# A nanobody on the helices of a Bacillus transcriptional regulator

The starting design was a nanobody (VHH) seated against a helical surface of its target, the anaerobic benzoate catabolism transcriptional regulator from Bacillus. The target sequence may represent just one domain of that protein.

Target sequence: MASKEFGLYIKILREEKGFHSQRALSSKIGVSNATIARIERGETSASYETLCKMADVFSIDYRDLVDKQDSFEEPKEMTLHEKLKMLNEGQLRKINQLLDELLKGK

Starting design: DVQLVESGGGLVQPGGSLRLSCAASGFIFSDYYVGWFRQAPGKEREFIGTINSSGRVFWYAVSEKGRFTISRDNSKNTLYLQMNSLRPEDTAVYYCARISADDDDDSSFYWGQGTLVTVSS

This is the structural model for those sequences.
């Protein structure tokens, strides 16, 4: 799960551990700089393998990184089905009316 | 110019409390994460915690469990660190930092000059 907060956590952690640039970290663990950059911007989550490599060079337990990534997960988006189940009868009537209009090609 | 000025450091007895402030200028304070680091003599800089721009998220090194609190007042452009139950091991220079979550590798961190906290009998 990609998260801006986890990306910030990684940025802060690498700075604390003496990796003052994304390239310094990426070169040490053998991943592309773009991979670190995307993780830090919250555009993608870190893979298990990448987390393990980071933990090794940071000299910390990889489970601390896994737990941190999980704790910063974005709120789960509700599926359409789940959203519909939460609506009352009047709300469902309005949604169905809108769907009828969209299905006419408008 | 981006400026971060820490204050409130000084000599305090073990078990005491201290409140540090960081006055920010030269940028839109409410748009950024801000946080606290410290560096004890002969040691590497240590992350304490940060607070986000749009809500409240406190996280800190495990060693500070329940003793430190970070807060911010966006109307005063000020970041705070409340430190309680201080111990000699908390002796360090304390730095505040502006942290850019979305910026490229350059300009990710802007540091203050630091304020010295000494915990001693």
């Amino acid at each position: 799960m990609a998260s801006k907060e986890f990306g910030l956590y990684i940025k802060i952690l690498r700075e604390e551990k003496g990796f003052h640039s994304q390239r310094a970290l990426s070169s040490k663990i053998g991943v592309s700089n773009a991979t670190i950059a995307r993780i830090e911007r919250g555009e993608t989550s870190a893979s298990y393998e990448t987390l393990c490599k980071m933990a090794d060079v940071f000299s910390i337990d990889y489970r601390d990184l896994v737990d941190k990534q999980d704790s910063f997960e974005e709120p789960k988006e509700m599926t359409l089905h789940e959203k519909l189940k939460m609506l009352n009868e009047g709300q469902l009537r309005k949604i169905n009316q809108l769907l009828d209009e969209l299905l006419k090609g408008k | 110019d981006v400026q971060l000025v820490e204050s409130g450091g000084g000599l305090v007895q073990p078990g005491g409390s201290l409140r540090l402030s960081c006055a920010a200028s030269g940028f839109i304070f409410s748009d950024y994460y801000v946080g606290w680091f410290r560096q004890a003599p002969g040691k590497e800089r240590e992350f304490i915690g940060t607070i986000n721009s749009s809500g409240r998220v406190f996280w800190y090194a495990v060693s500070e469990k329940g003793r430190f609190t970070i807060s911010r007042d966006n109307s005063k452009n000020t970041l705070y660190l409340q430190m309680n139950s201080l111990r000699p091991e908390d002796t360090a220079v304390y730095y505040c930092a502006r942290i850019s979550a979305d910026d490229d590798d350059d300009s990710s961190f802007y540091w203050g000059q630091g304020t010295l906290v000494t915990v001693s009998s």

All structures here were generated by a model, and all effects on binding were predicted from them rather than measured. Residues are numbered sequentially along each chain, without an antibody numbering scheme.

The nanobody used its framework as well as its three binding loops, CDR1 to CDR3. Its Phe37, Phe47, Thr50, Ile99 and Phe109 gathered around target Ile12, while its Tyr33 and Ile99 lay against target Leu8. Binder Trp59 rested on target Tyr9, binder Phe109 extended over target Lys11 and Glu15, and binder Phe47 met target Glu16 through packing and a backbone hydrogen bond. Each variant was made from, and compared with, the best design so far, called the template.

## The edges of CDR2 and CDR3

The first substitution was phenylalanine 58 to valine, at a CDR2 position with no lasting target contact. The variant ranked about level with the template and was not kept. Valine also found no steady partner, although the pose shifted and binder Trp59 gained packing against target Leu8. The ring at position 58 appeared dispensable.

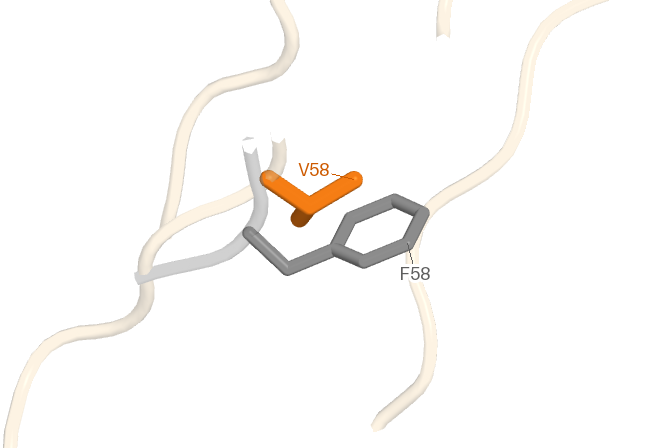
Phenylalanine 58 to valine, with the old side chain gray and the new one orange; target residues are blue in close-ups, but none is near enough to be drawn here. These views use one predicted model apiece and draw its polar contacts as dashes; some don't hold up in repeat predictions, and the text doesn't count them.

In CDR3, aspartate 102 to tyrosine replaced a residue that only grazed target Lys4. Computed binding hardly moved, and the template stayed. In a shifted pose, tyrosine made the same marginal contact, so its larger ring seemed to find little to cover.

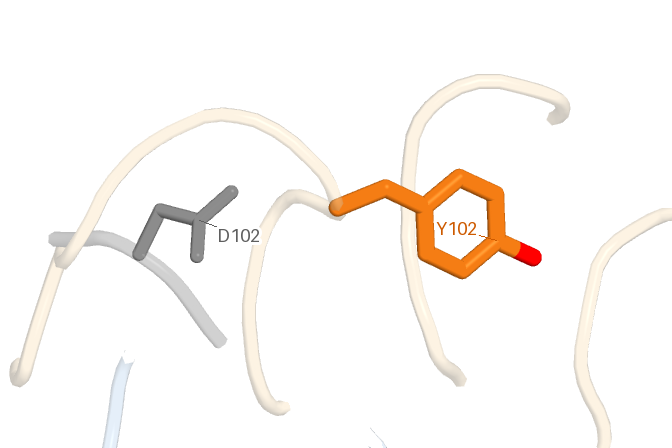
Aspartate 102 to tyrosine, with no target residue near enough to be drawn.

Alanine 101 to leucine enlarged a side chain that lightly brushed target Lys11 and Glu40. Predicted affinity was essentially unchanged, and alanine was retained. The pose moved and leucine settled against target Leu8, a reminder that a new hydrophobic contact need not bring a net gain.

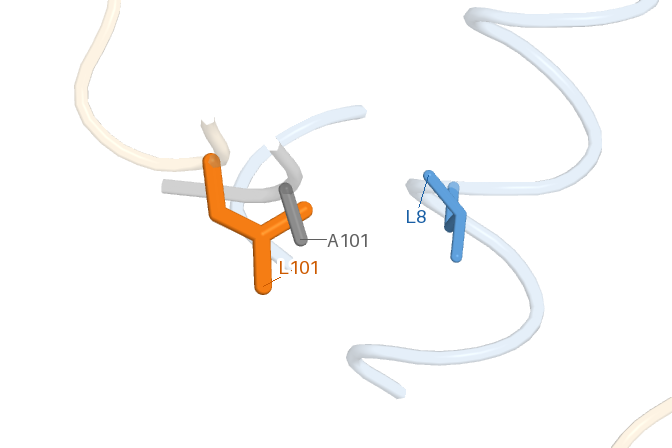
Alanine 101 to leucine, beside target Leu8.

The next variant combined phenylalanine 58 to valine, alanine 101 to serine and serine 107 to glycine. Of the old residues, Ala101 skimmed target Lys11 and Glu40, and the others had no consistent partner. This variant ranked better and became the template.

In the shifted pose, binder Val58 formed a hydrogen bond with target Lys76, backbone to backbone, and binder Gly107 made a backbone hydrogen bond to target Arg14. Binder Trp59 gained target Leu8, while the new Ser101 held no steady contact. Glycine may have let CDR3 bend toward the arginine, but the credit could not be divided among the substitutions, and valine alone had made no difference.

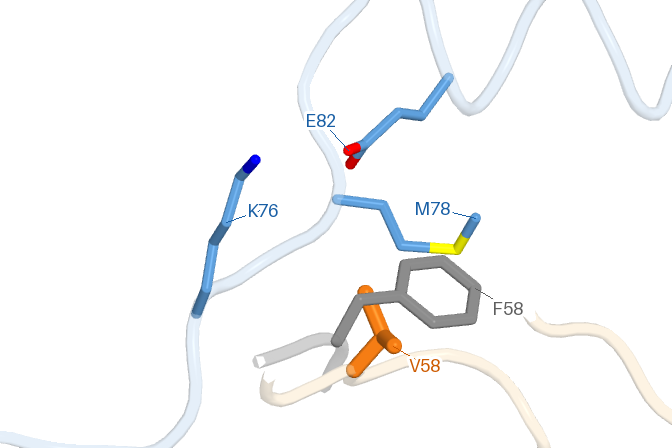
Phenylalanine 58 to valine, with target Lys76, Met78 and Glu82.

## CDR3 near target Lys4 and Lys11

Serine 101 to tyrosine, aspartate 102 to serine and glycine 107 to arginine came together. In the template, binder Ser101 had no regular partner, Asp102 grazed target Lys4, and Gly107 held the backbone bond to target Arg14. Computed binding went down sharply, and the variant was dropped. It could not be placed reliably on the target, so its contacts were unknown. Two bulky side chains may have crowded the loop.

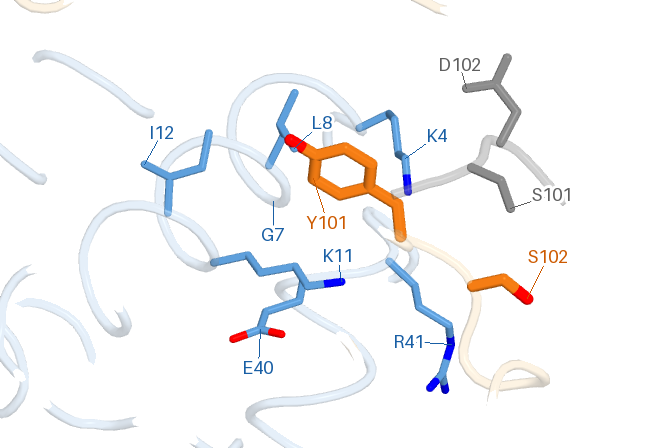
Serine 101 to tyrosine and aspartate 102 to serine, overlaid on the template's pose near target Lys4, Leu8, Lys11 and Glu40.

Another variant carried arginine 56 to lysine, serine 100 to phenylalanine and aspartate 105 to proline. Binder Arg56 had brushed target Met78, Ser100 had skimmed target Leu8 and Lys11, and Asp105 had formed a salt bridge with that lysine. The combination ranked far worse and was discarded. No dependable pose emerged. Loss of the charge pair, a backbone stiffened by proline or crowding by phenylalanine could each have contributed.

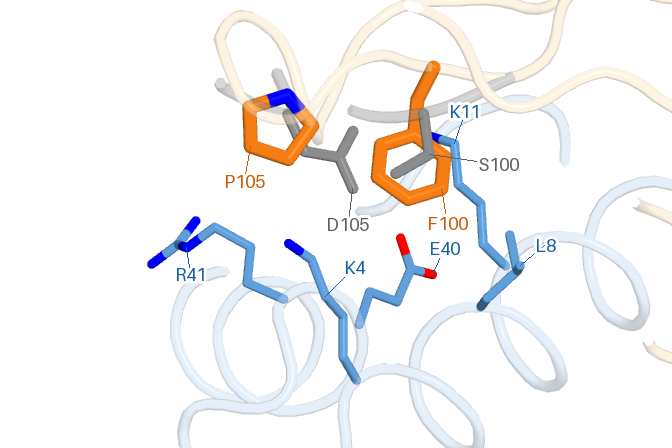
Aspartate 105 to proline and serine 100 to phenylalanine, with target Lys4, Leu8, Lys11, Glu40 and Arg41.

Aspartate 102 to glutamate lengthened the residue that only just reached target Lys4, preserving its charge. Predicted affinity rose, making this the new template. Binder Glu102 engaged that lysine in a hydrogen bond involving the backbone, perhaps because the longer residue let the loop settle differently. The gain came even though binder Asp105 now lay near the like charge of target Glu40.

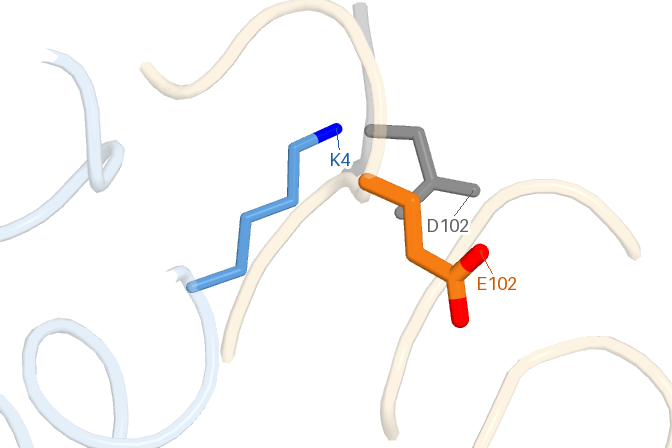
Aspartate 102 to glutamate, beside target Lys4.

## The patch around target Leu8 and Ile12 and its charged border

Threonine 50 to asparagine altered a CDR2 residue in light contact with target Leu8 and Ile12. The substitution was predicted to impair binding severely, and threonine stayed. The model found no convincing placement. Asparagine has a polar amide and lacks threonine's branching methyl group, which probably made it a poor neighbor for these hydrophobic residues.

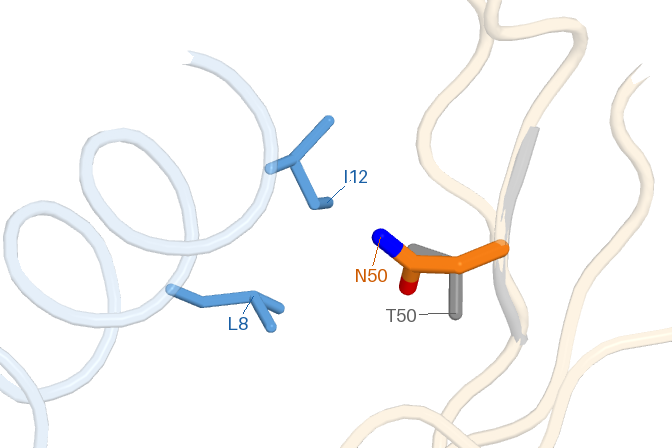
Threonine 50 to asparagine, overlaid on the template's pose beside target Leu8 and Ile12.

Tyrosine 33 to isoleucine, aspartate 105 to tryptophan and phenylalanine 109 to isoleucine were tried jointly. Binder Tyr33 had rested on target Leu8, and Phe109 on target Lys11, Ile12 and Glu15. Binder Asp105 had paired with target Lys11 and leaned on target Arg41, close to Glu40. Predicted affinity fell steeply, and the template was retained. With no trustworthy pose the cause stayed uncertain, though the variant had given up two packing rings and a salt-bridging acid at once.

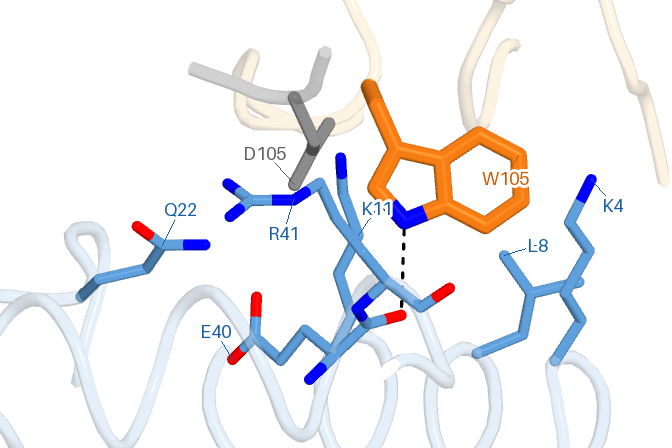
Aspartate 105 to tryptophan, among target residues including Lys11, Glu40 and Arg41.

Aspartate 105 to lysine, made alone, reversed the charge that faced target Lys11, Glu40 and Arg41. It ranked worse and was not adopted. The new lysine held no steady contact, the pose shifted, and binder Ser108 lost its backbone hydrogen bond to target Lys11. Binder Asp104 took over the salt bridge, apparently without making up the loss. The target's two basic residues seemed to matter more here than its nearby glutamate.

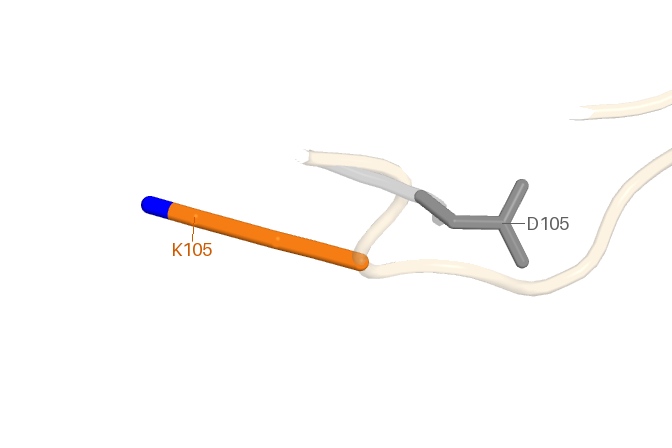
Aspartate 105 to lysine, with no target residue close enough to appear.

Tryptophan 59 to aspartate, serine 100 to aspartate and phenylalanine 109 to glutamate introduced three acids. Binder Trp59 had covered target Glu5, Leu8 and Tyr9; Ser100 had grazed target Leu8 and Lys11; and Phe109 had spanned target Lys11, Ile12 and Glu15. Computed binding went far down, so none was kept. The pose could not be established. Charged groups are costly to bury, and these may also have repelled the target's glutamates.

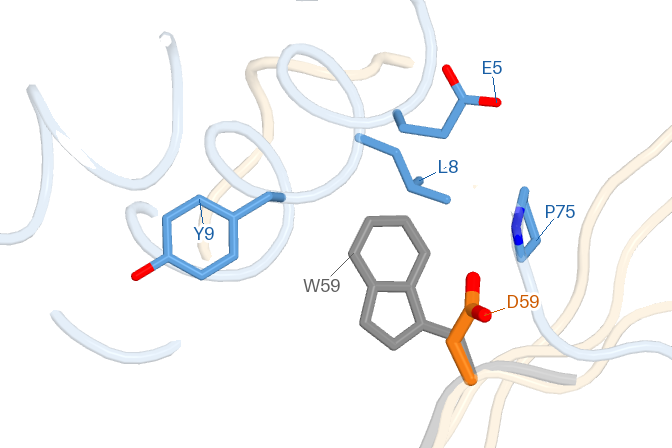
Tryptophan 59 to aspartate, overlaid on the template's pose with target Glu5, Leu8, Tyr9 and Pro75.

Glutamate 102 to methionine removed the charge from the residue with the backbone hydrogen bond to target Lys4. Predicted affinity held about steady, and glutamate remained. Methionine packed against the lysine instead, while binder Trp59 lost contact with target Glu5. Together with the earlier tyrosine result, this suggested that a long, flexible side chain counted for more here than charge or bulk.

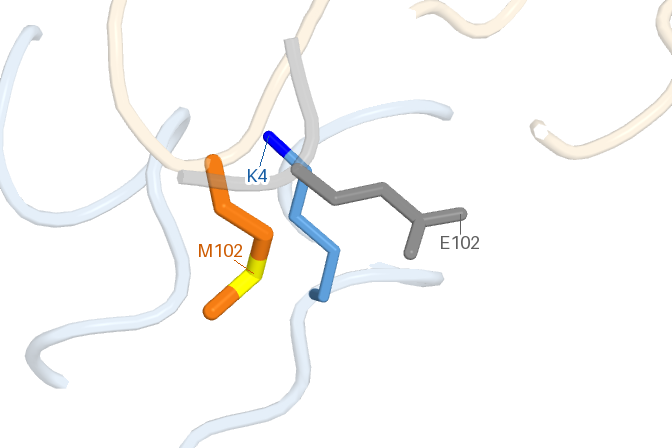
Glutamate 102 to methionine, beside target Lys4.

Tyrosine 33 to leucine was combined with two reversions, valine 58 to phenylalanine and glycine 107 to serine. In this template, binder Tyr33 lay on target Leu8, Val58 no longer had a steady partner, and Gly107 bonded to target Arg14. The variant ranked far worse and was set aside.

In the altered pose, binder Leu33 still met target Leu8 and Phe58 reached target Phe72, but Ser107 merely brushed target Lys11. Binder Trp59 lost target Glu5 and Leu8, and binder Asp105 lost its salt bridge. These scattered losses probably outweighed the new aromatic contact, though no single substitution could be blamed.

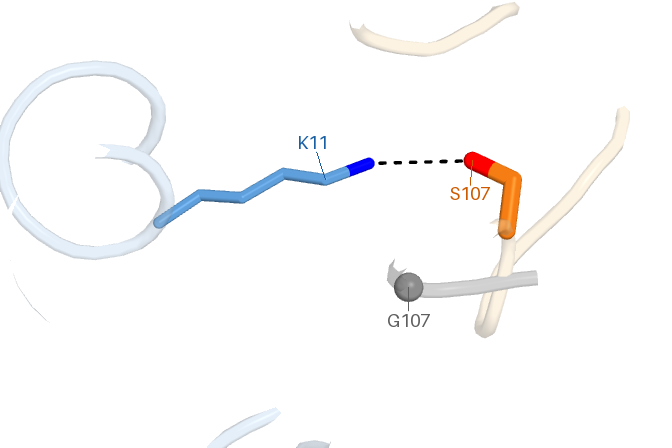
Glycine 107 to serine, beside target Lys11.

Phenylalanine 109 to asparagine changed only the ring lying across target Lys11, Ile12 and Glu15. A large fall in predicted affinity followed, and phenylalanine was kept. No reliable pose was found. A short amide presumably could not cover the isoleucine and the hydrocarbon stems of its charged neighbors as the ring had.

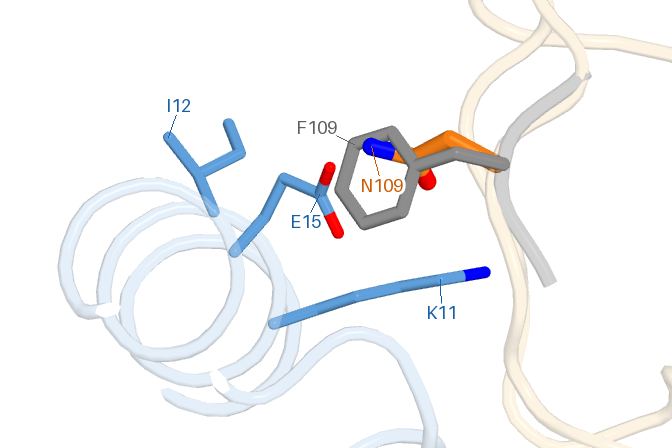
Phenylalanine 109 to asparagine, overlaid on the template's pose with target Lys11, Ile12 and Glu15.

Next came arginine 56 to lysine, isoleucine 99 to leucine and serine 100 to glycine. Binder Ile99 had packed against target Ile12 and made a backbone hydrogen bond to target Lys11. Binder Arg56 had only skimmed target Met78, as Ser100 had target Leu8 and Lys11. The set was predicted to impair binding greatly and was dropped.

Binder Leu99 preserved both interactions and added target Leu8, while Lys56 grazed target Glu77 and Gly100 grazed target Lys11. Binder Tyr33 even gained a hydrogen bond to target Glu5. The contacts did not explain the result.

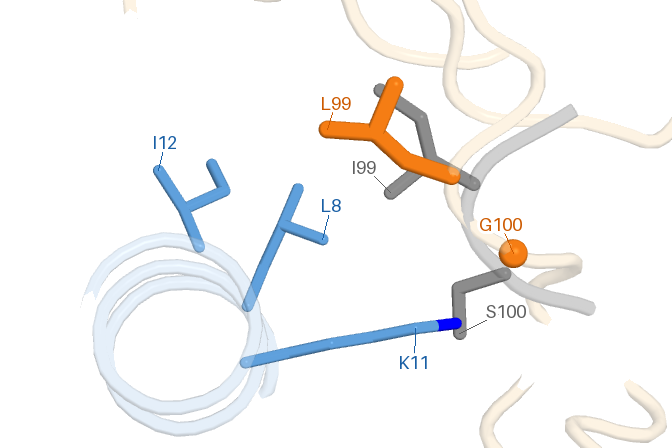
Isoleucine 99 to leucine and serine 100 to glycine, with target Leu8, Lys11 and Ile12.

## CDR2 and CDR3 along the target's N-terminal helix

Arginine 56 to serine, valine 57 to proline and valine 58 to phenylalanine rewrote a stretch of CDR2 whose only contact was the arginine's light touch on target Met78. The ranking was about the same, leaving the template in place. Binder Ser56 and Pro57 found no stable partners. As the pose shifted, binder Phe58 took over target Glu5 and Leu8 from binder Trp59, which moved onto target Ile12. One ring seemed to stand in for another.

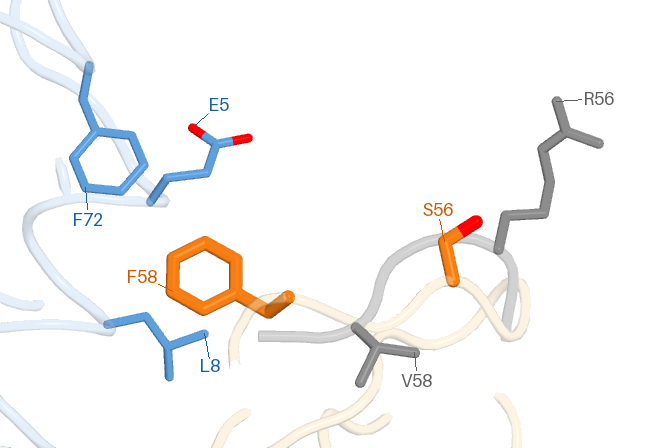
Valine 58 to phenylalanine and arginine 56 to serine, with target Glu5, Leu8 and Phe72.

Serine 54 to alanine removed a hydroxyl from a CDR2 residue with no persistent target contact. Computed binding went up by a large margin, and the variant became the template.

Alanine made no steady contact either, but the pose changed. Binder Tyr33 gained packing against target Lys4 and Glu5, and binder Arg56 formed a salt bridge with that glutamate, which binder Trp59 released. The benefit was therefore probably indirect, perhaps arising from a change in the loop's preferred shape.

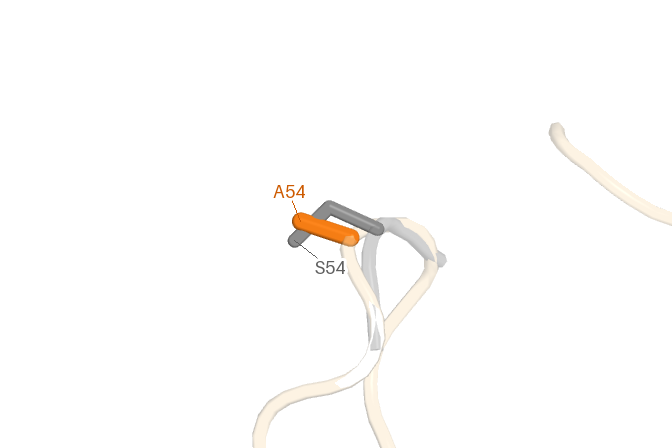
Serine 54 to alanine, with no target residue near enough to be drawn.

Phenylalanine 109 to asparagine was repeated on this template, where the ring still covered target Lys11, Ile12 and Glu15. It again ranked far worse and was rejected. Once more the model could not settle on a placement, suggesting that the new CDR2 contacts had not relieved the need for this ring.

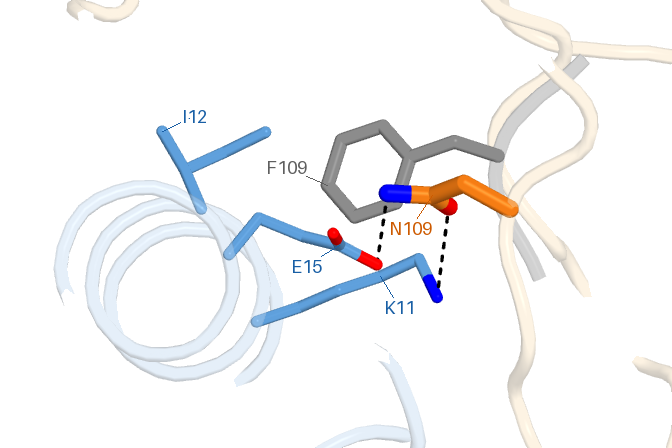
Phenylalanine 109 to asparagine, with target Lys11, Ile12 and Glu15.

Arginine 56 to asparagine replaced the residue now paired with target Glu5. Predicted affinity fell sharply, so arginine stayed. Asparagine had no lasting contact, binder Tyr33 lost target Lys4 and Glu5, and binder Thr50 lost its packing against target Ile12. The salt bridge likely steadied these other contacts. That would also explain why serine had been tolerated here in an earlier combination, before the bridge existed.

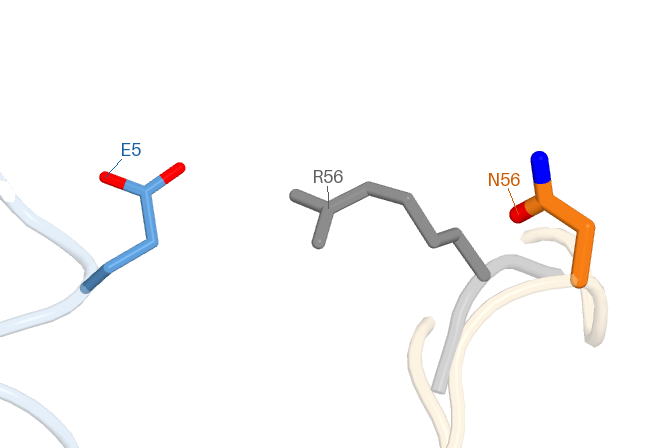
Arginine 56 to asparagine, beside target Glu5.

## The whole interface

The best design overall was the template established by serine 54 to alanine.

Final design: DVQLVESGGGLVQPGGSLRLSCAASGFIFSDYYVGWFRQAPGKEREFIGTINSAGRVVWYAVSEKGRFTISRDNSKNTLYLQMNSLRPEDTAVYYCARISSEDDDDGSFYWGQGTLVTVSS

It also carried phenylalanine 58 to valine, alanine 101 to serine, aspartate 102 to glutamate and serine 107 to glycine. It ranked far better than the starting design, and its interface was predicted with moderate confidence.

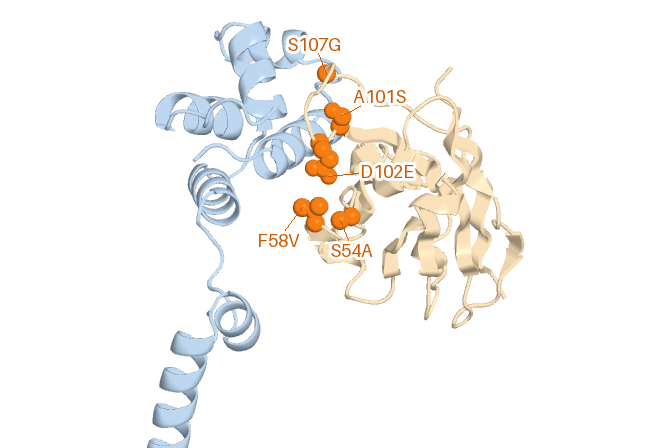
The final complex, with the target pale blue, the binder pale orange and the side chains that differ from the start shown as orange spheres.

The predictions favored a binder that covered target Leu8 and Ile12 with aromatic and aliphatic surface. In the final design, binder Tyr33, Phe47, Thr50, Trp59, Ile99 and Phe109 supplied that cover. Single substitutions gave the clearest support to the ring at 109 and the small, branched threonine at 50, while evidence for the others came from contacts or combined changes.

Around this patch, the predictions favored complementary charges, with binder Arg56 facing target Glu5 and binder Asp105 facing target Lys11. The final model also paired binder Asp104 with target Arg41 and tied CDR3 to target Lys4, Lys11 and Arg14 through backbone hydrogen bonds. In the binder's loops, the preferred residues were alanine at 54 and a long, flexible side chain at 102, with Val58, Ser101 and Gly107 supported only as a group.

The changes to avoid, according to the predictions, were short polar or acidic replacements over the hydrophobic patch, a positive charge at binder position 105, and removal of binder Arg56 once its salt bridge had formed. Combinations that put bulky residues at binder positions 100, 105 or 107 also fared poorly, so the predictions leaned toward keeping those side chains small.